A nanobody against the S1 domain of polyribonucleotide nucleotidyltransferase

The starting design is a nanobody that sits with all three CDR loops and some framework against the strands and loops of its target, the S1 motif domain of Nitratidesulfovibrio vulgaris polyribonucleotide nucleotidyltransferase.

Target: GKNYTGKVRKVLEIGAIVEILPNLEALVHISQLDTNRVEQASDVARLGEDMVVKVIEINGDRIRASRKAVLLEEQ

Starting binder: EVQLVESGGGLVQPGGSLTLSCAASGFTSDIDVMAWYRQAPGKKRELVAYIDDDGDTYYMKSVKGRFTISRDNAKNSVYLQMNSLRAEDTAVYYCAALVWDDREEYWGQGTLVTVSS

Predicted structure:
């Protein structure tokens, strides 16, 4: 449940891979990239840019994060 | 070799139903997300629905309530039940799989759905 300023390392069709700490990456699903509908991840995620995300699930070494959750906190 | 193979496409009248299937083979790591995309002639490919390994789902607005995505982890397969089909649903439908361990997504070759009278 903590927020991280991560760096976008890869942009996929169904999400983005964001490095939240050195050598620690999280997956941000396309439905978690914005409060509004996103038709493609590249509309809101660019390789090499910062993205503030909230970790929403950890399963072993698989981390899921949400930009949508961060944006909702700002409301 | 990793492989995604779609099936179930065809010609159907408006208001009809189809079930699309996608079988995944050759994957050595768990598939984190399975999804259906579609691409109509002259348009961008668009996300229709996805389902993650916990069973959480997402649907694009225009299909919500009409389409249902489901997943059979034992068969490594994903399905799309399409009801109340409309002409605007005409497209090639692609199965996609996101594999976290690979940091990659994989695509099938597509199956054509035509909704026409």
């Amino acid at each position: 449940g903590k927020n991280y300023t991560g760096k976008v390392r890869k942009v996929l069709e169904i999400g983005a891979i964001v490095e939240i700490l050195p050598n620690l990456e999280a997956l941000v699903h396309i439905s978690q990239l914005d409060t509004n509908r996103v038709e493609q991840a590249s509309d809101v995620a660019r390789l090499g840019e910062d993205m503030v995300v909230k970790v929403i699930e950890i399963n072993g070494d698989r981390i899921r994060a949400s930009r949508k959750a961060v944006l909702l906190e700002e409301q | 070799e990793v492989q995604l193979v779609e099936s179930g496409g065809g010609l159907v009248q408006p208001g009809g139903s189809l079930t699309l299937s996608c079988a995944a083979s050759g994957f050595t790591s768990d598939i984190d997300v399975m999804a259906w995309y579609r691409q109509a002639p002259g348009k961008k490919r668009e996300l229709v629905a996805y389902i993650d390994d916990d069973g959480d789902t997402y649907y694009m607005k225009s299909v919500k309530g009409r389409f249902t995505i489901s997943r059979d982890n034992a068969k490594n397969s994903v399905y799309l039940q399409m009801n109340s089909l409309r002409a605007e649903d005409t497209a090639v439908y692609y199965c996609a799989a996101l594999v976290w361990d690979d940091r990659e997504e994989y695509w099938g070759q597509g199956t054509l759905v035509t909704v026409s009278s």

CDR3 covers the target's hydrophobic Ile14, Ile17 and Leu27, while binder aspartates pair with target Arg62 and Arg64. Numbering is sequential along each chain, following no antibody scheme. All structures and binding outcomes here are computed predictions, not measurements.

Each round alters the parent, the best design so far. Substituted residues are the binder's, and the partners they touch are the target's.

1. Asp52 pairs with target Arg64; Trp100 covers Ile17 and Leu27 and hydrogen-bonds to Asp61's backbone. What do alanine in place of Asp52 and phenylalanine in place of Trp100 do to affinity? Prediction: Nothing meaningful; the parent stays. Phe100 covers the same patch, and the lost salt bridge and hydrogen bond appear dispensable.

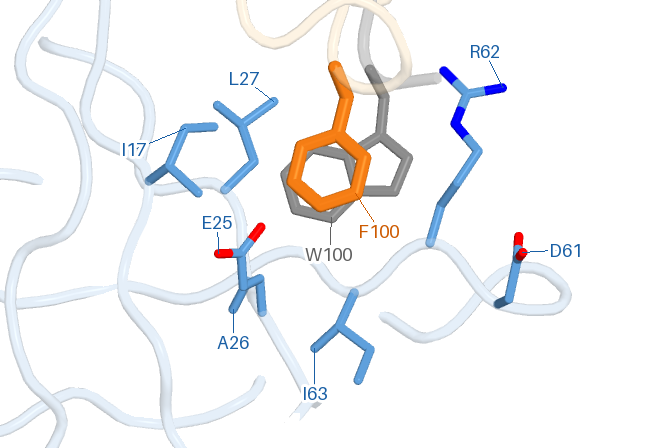
Phenylalanine (orange) in place of Trp100 (gray), with target Ile17, Leu27 and Asp61 (blue). Throughout, dashed lines are the polar contacts of just the one model drawn; a bond that most other predictions lack is treated as absent in the text.

2. Tyr58 rests on target Ser31, Trp100 covers its patch, and Glu105 hydrogen-bonds to the Ile14 and Glu13 backbone. How do aspartate in place of Tyr58, phenylalanine in place of Trp100 and glutamine in place of Glu105 alter the interaction? Prediction: It is enhanced, and all three carry forward. Asp58 grazes Arg37, Phe100 keeps the packing, and Gln105 keeps the backbone bonds. Better charge matching may help, but no substitution is isolated.

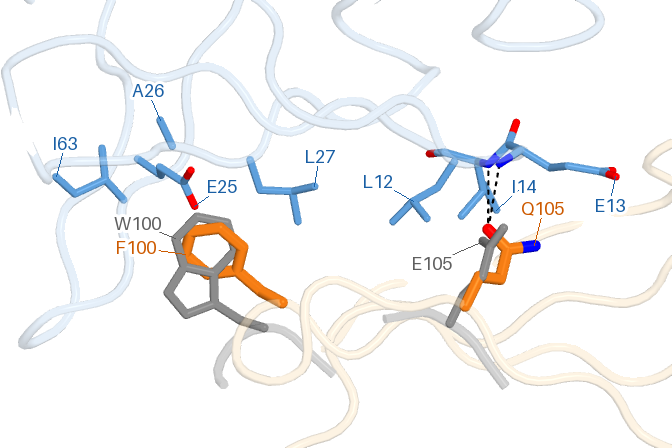
Phenylalanine in place of Trp100 and glutamine in place of Glu105, with target Glu13 and Leu27.

3. Phe100 covers target Ile17 and Leu27; Asp101 sits near Asp61. Would you keep aspartate in place of Phe100 with tyrosine in place of Asp101? Prediction: Drop them; binding suffers. Tyr101 reaches Arg62, but Asp100 loses Ile17, Glu25 and Ala26. A small acid probably suits this largely nonpolar patch poorly.

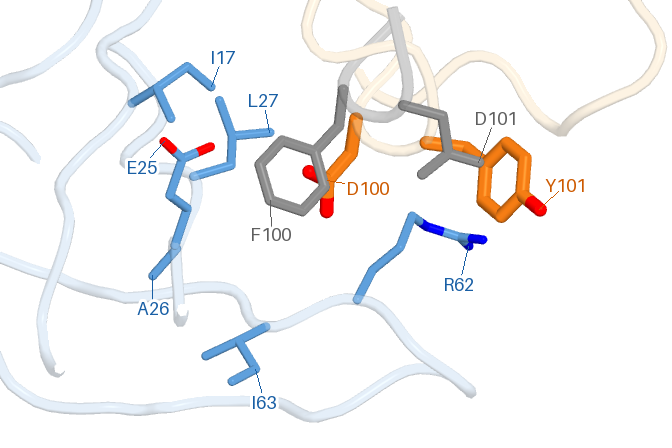
Aspartate in place of Phe100 and tyrosine in place of Asp101, with target Leu27 and Arg62.

4. Asp58 grazes target Arg37; Arg103 lies on Ile17 and pairs with Glu25. Do glutamate in place of Asp58 and glycine in place of Arg103 enhance binding? Prediction: No, they reduce it greatly. No reliable pose emerges; glycine forfeits the salt bridge and may loosen CDR3.

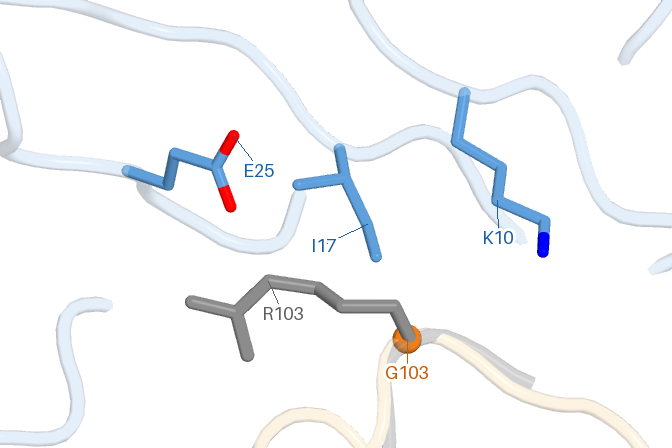
Glycine in place of Arg103, overlaid on the parent's pose, with target Ile17 and Glu25.

5. Asp101 neighbours target Asp61; Gln105 holds the Glu13 and Ile14 backbone. Are glutamate in place of Asp101 and aspartate in place of Gln105 neutral for binding? Prediction: Yes, and the parent stays. Glu101 finds no lasting partner, while Asp105 preserves the backbone bonds, which may matter more than charge.

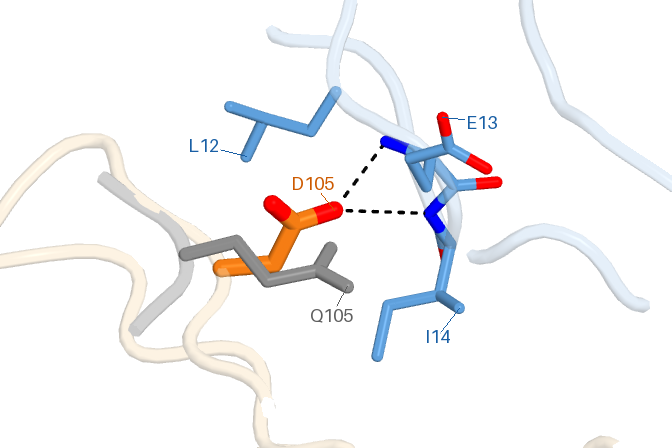
Aspartate in place of Gln105, with target Leu12, Glu13 and Ile14.

6. Asp54 pairs with target Arg64 near Glu57; Gln105 holds the Glu13 loop. What do asparagine in place of Asp54 and glutamate in place of Gln105 do to affinity? Prediction: It holds steady, and neither is kept. Asn54 trades both salt bridge and repulsion for a hydrogen bond to Glu57, plausibly an even exchange. Glu105 retains the backbone bonds.

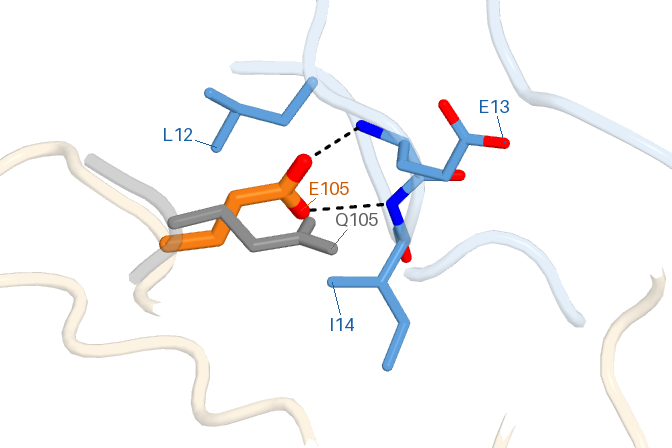
Glutamate in place of Gln105, with target Glu13 and Ile14.

7. Asp32 touches target Leu27 and pairs with Arg62; Glu104 pairs with Lys10. How do serine in place of Asp32 and methionine in place of Glu104 alter the interaction? Prediction: It is sharply diminished. The binder's placement becomes uncertain, perhaps because neither replacement can form a salt bridge.

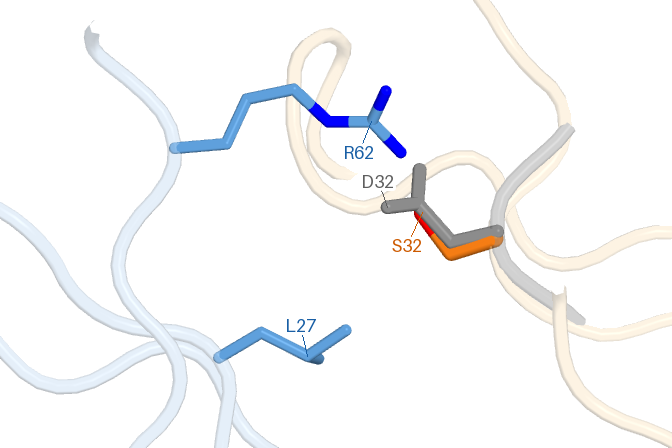
Serine in place of Asp32, overlaid on the parent's pose, with target Leu27 and Arg62.

8. Asp54, Asp101 and Gln105 face target Arg64, Asp61 and Ile14, respectively. Would you keep asparagine in place of Asp54, glutamate in place of Asp101 and glutamate in place of Gln105? Prediction: Either way; binding hardly shifts, so the parent stays. Asn54 bonds to Glu57, Glu101 lacks a steady partner, and Glu105 holds the backbone, echoing earlier rounds.

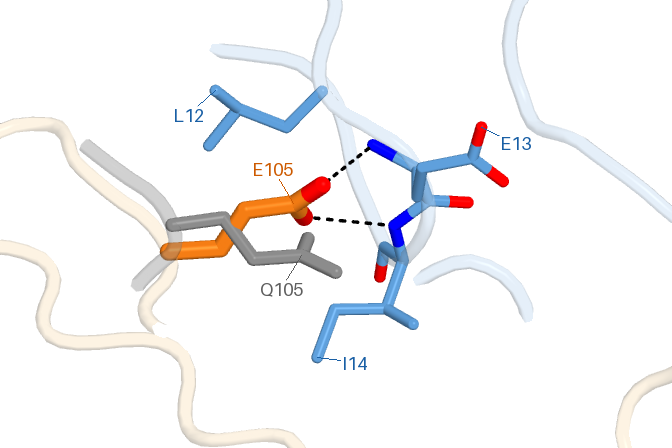
Glutamate in place of Gln105, beside target Leu12, Glu13 and Ile14.

9. Val33 nestles against target Ile14 and His29; Gln105 bonds to the Glu13 loop. Do asparagine in place of Val33 and methionine in place of Gln105 enhance binding? Prediction: No, it falls steeply. With no dependable pose, we can only infer that asparagine disfavours a nonpolar contact or that methionine forfeits the backbone bonds.

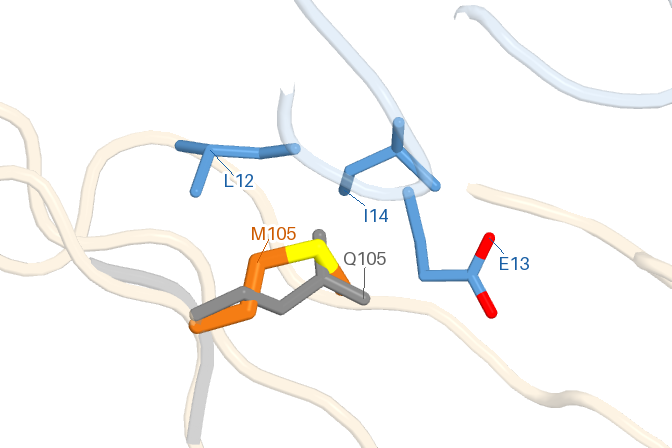
Methionine in place of Gln105, with target Glu13 and Ile14.

10. Asp54 pairs with target Arg64; Leu98 and Phe100 share Leu27. Are histidine in place of Asp54, valine in place of Leu98 and arginine in place of Phe100 neutral? Prediction: No, they are highly detrimental. No convincing complex forms. Reduced hydrophobic packing and positive charge near target Arg62 are both suspects.

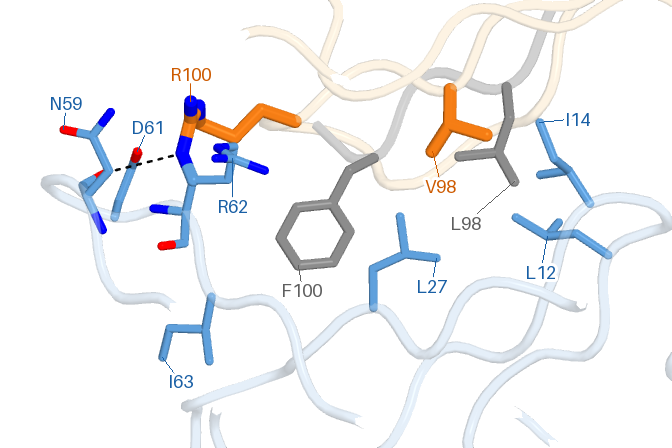
Arginine in place of Phe100 and valine in place of Leu98, with target Leu27 and Arg62.

11. Val33 touches target Ile14 and His29; Asp56 has no regular partner. What do isoleucine in place of Val33 and glutamate in place of Asp56 do to affinity? Prediction: They raise it, giving a new parent. Ile33 keeps the same neighbours and may fill the space better, while Glu56 stays unengaged. Nearby, target Arg62 exchanges binder Asp30 and Asp53 for Asp101, so the cause is uncertain.

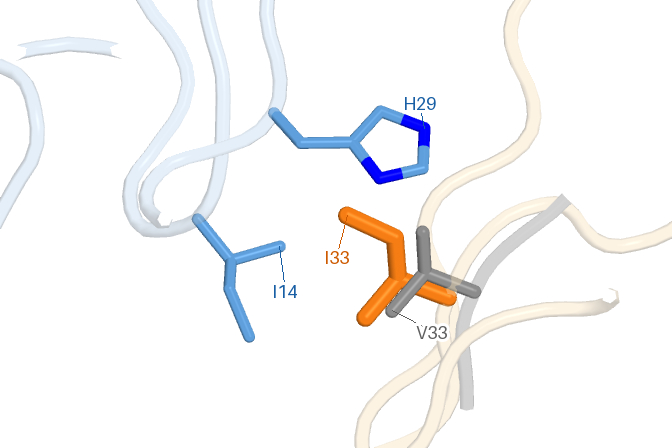
Isoleucine in place of Val33, with target Ile14 and His29.

12. Asp101 now pairs with target Arg62; Gln105 lies along the Glu13 loop. How do glutamine in place of Asp101 and arginine in place of Gln105 alter the interaction? Prediction: It is greatly diminished. The pose is unresolved; arginine may fit that loop poorly, and glutamine gives up the ion pair.

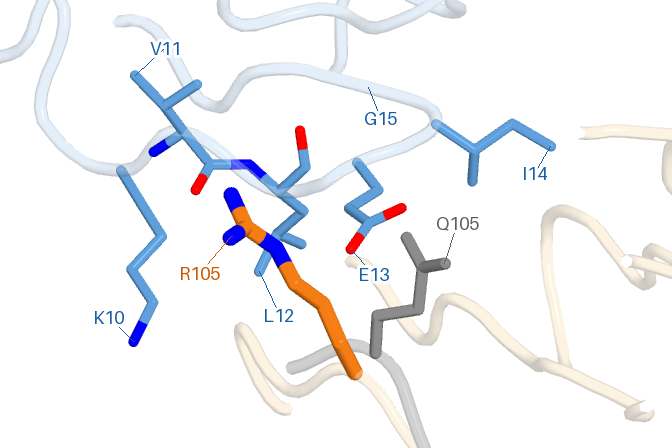
Arginine in place of Gln105, overlaid on the parent's pose, with target Lys10 and Glu13.

13. Ile33 and Tyr50 touch target Ile14; Arg103 pairs with Glu25. Would you keep serine in place of Ile33, asparagine in place of Tyr50 and asparagine in place of Arg103? Prediction: Drop them; binding suffers badly. The binder cannot be placed reliably, and these smaller polar residues probably surrender too much packing.

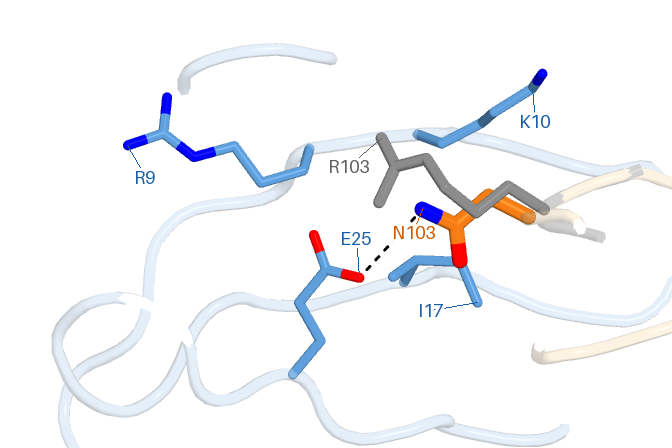
Asparagine in place of Arg103, with target Ile17 and Glu25.

14. Asp30 only brushes target Arg62, with which Asp101 pairs. Do proline in place of Asp30 and leucine in place of Asp101 enhance binding? Prediction: Yes, greatly, and this becomes the parent. Both lie against Arg62, Leu101 also meets Asp61, and binder Asp53 regains its Arg62 salt bridge. Nonpolar packing may suit this spot better than crowded acids.

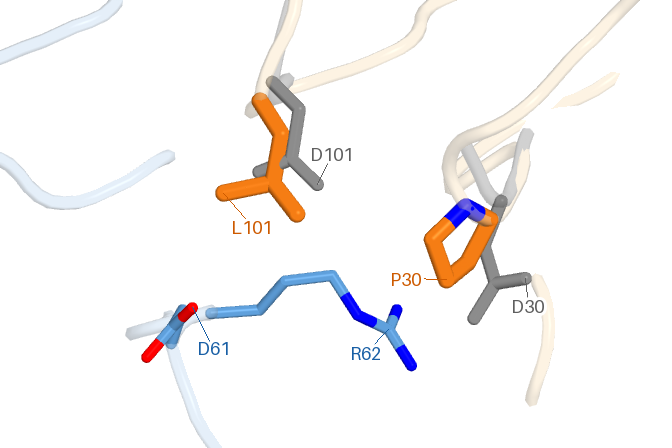
Proline in place of Asp30 and leucine in place of Asp101, with target Asp61 and Arg62.

15. Asp53 bridges target Arg62 and Arg64, Tyr59 skims Arg37, and Arg103 pairs with Glu25. Are tryptophan in place of Asp53, glutamate in place of Tyr59 and tryptophan in place of Arg103 neutral? Prediction: No, they are detrimental. Glu59 stays marginal. Trp53 meets Glu57 and Arg64, and Trp103 reaches Arg9, but this apparently cannot repay the lost salt bridges.

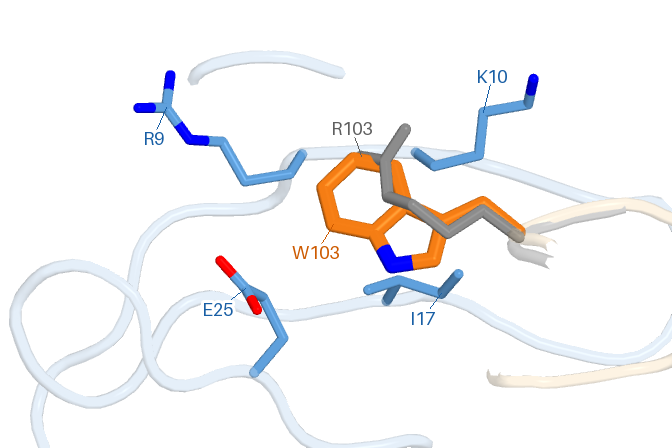
Tryptophan in place of Arg103, with target Arg9, Ile17 and Glu25.

16. Asp58 now pairs with target Arg37; Leu101 covers Asp61 and Arg62. What do tyrosine in place of Asp58 and glutamate in place of Leu101 do to affinity? Prediction: They lower it sharply. Tyr58 merely brushes Ser31 and Arg37, and Glu101 trades packing for like charge beside Asp61. Either could hurt.

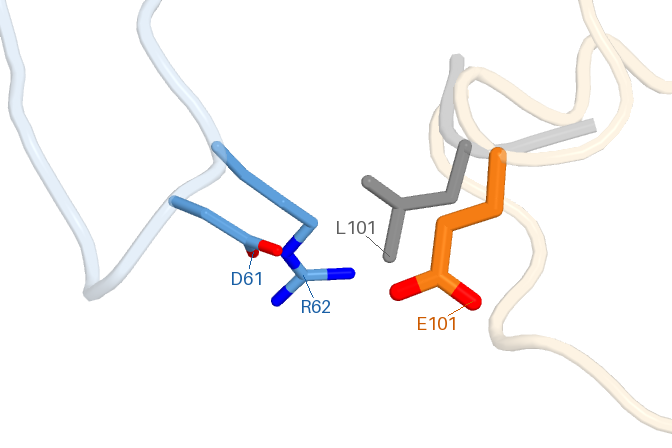
Glutamate in place of Leu101, with target Asp61 and Arg62.

17. Glu56 is unengaged, Leu101 covers target Arg62, and Gln105 holds the Glu13 loop. How do aspartate in place of Glu56, serine in place of Leu101 and leucine in place of Gln105 alter the interaction? Prediction: It is severely diminished. No trustworthy pose remains; lost packing and backbone bonds are plausible causes.

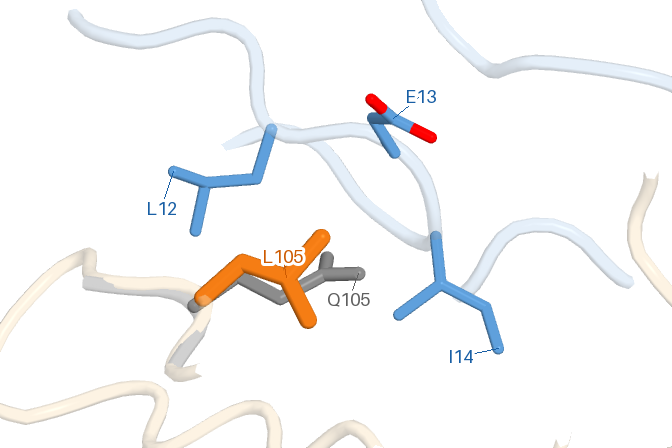
Leucine in place of Gln105, overlaid on the parent's pose, with target Glu13 and Ile14.

18. Ile33 touches target Ile14 and His29; Leu98 spans Leu12, Ile14 and Leu27. Would you keep leucine in place of Ile33 with alanine in place of Leu98? Prediction: Drop them; binding suffers. Leu33 keeps its neighbours, but Ala98 reaches only Ile14 and binder Gln105 loses Leu12, suggesting an underfilled interface.

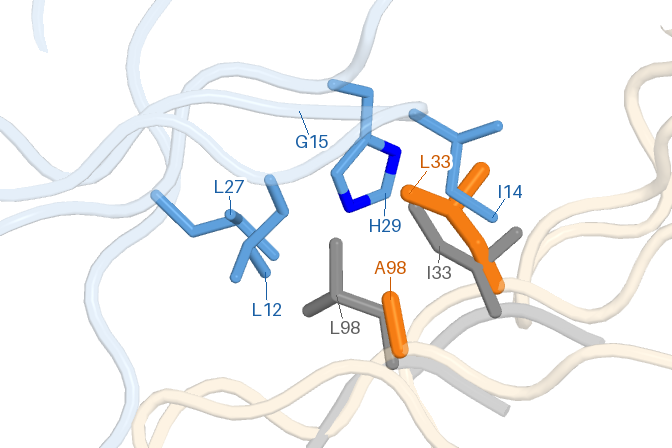
Alanine in place of Leu98 and leucine in place of Ile33, with target Ile14, Leu27 and His29.

The best design comes from round 14 and is predicted to bind far better than the start. It carries Pro30, Ile33, Glu56, Asp58, Phe100, Leu101 and Gln105.

Final binder: EVQLVESGGGLVQPGGSLTLSCAASGFTSPIDIMAWYRQAPGKKRELVAYIDDDGETDYMKSVKGRFTISRDNAKNSVYLQMNSLRAEDTAVYYCAALVFLDREQYWGQGTLVTVSS

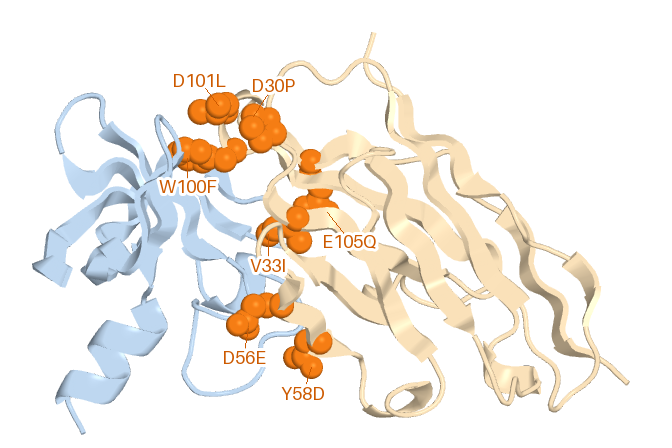
The final complex, target pale blue and binder pale orange, with substituted side chains as orange spheres.

What does this target want? Substitutions come in groups, so individual preferences are inferences. The predictions favor hydrophobic binder residues at 33 and 98 around target Ile14, an aromatic at 100 over Ile17 and Leu27, and nonpolar residues at 30 and 101 against Arg62. Around these they favor matched charges: binder acids at 32, 53, 58 and 104 facing the target's arginines and Lys10, and binder Arg103 facing Glu25. Position 105 accepts glutamine, glutamate or aspartate, each bonding to the target backbone.

They argue against charge at binder position 100, shrinking the hydrophobic contacts or making them polar, giving up Arg103, and putting methionine, leucine or arginine at 105.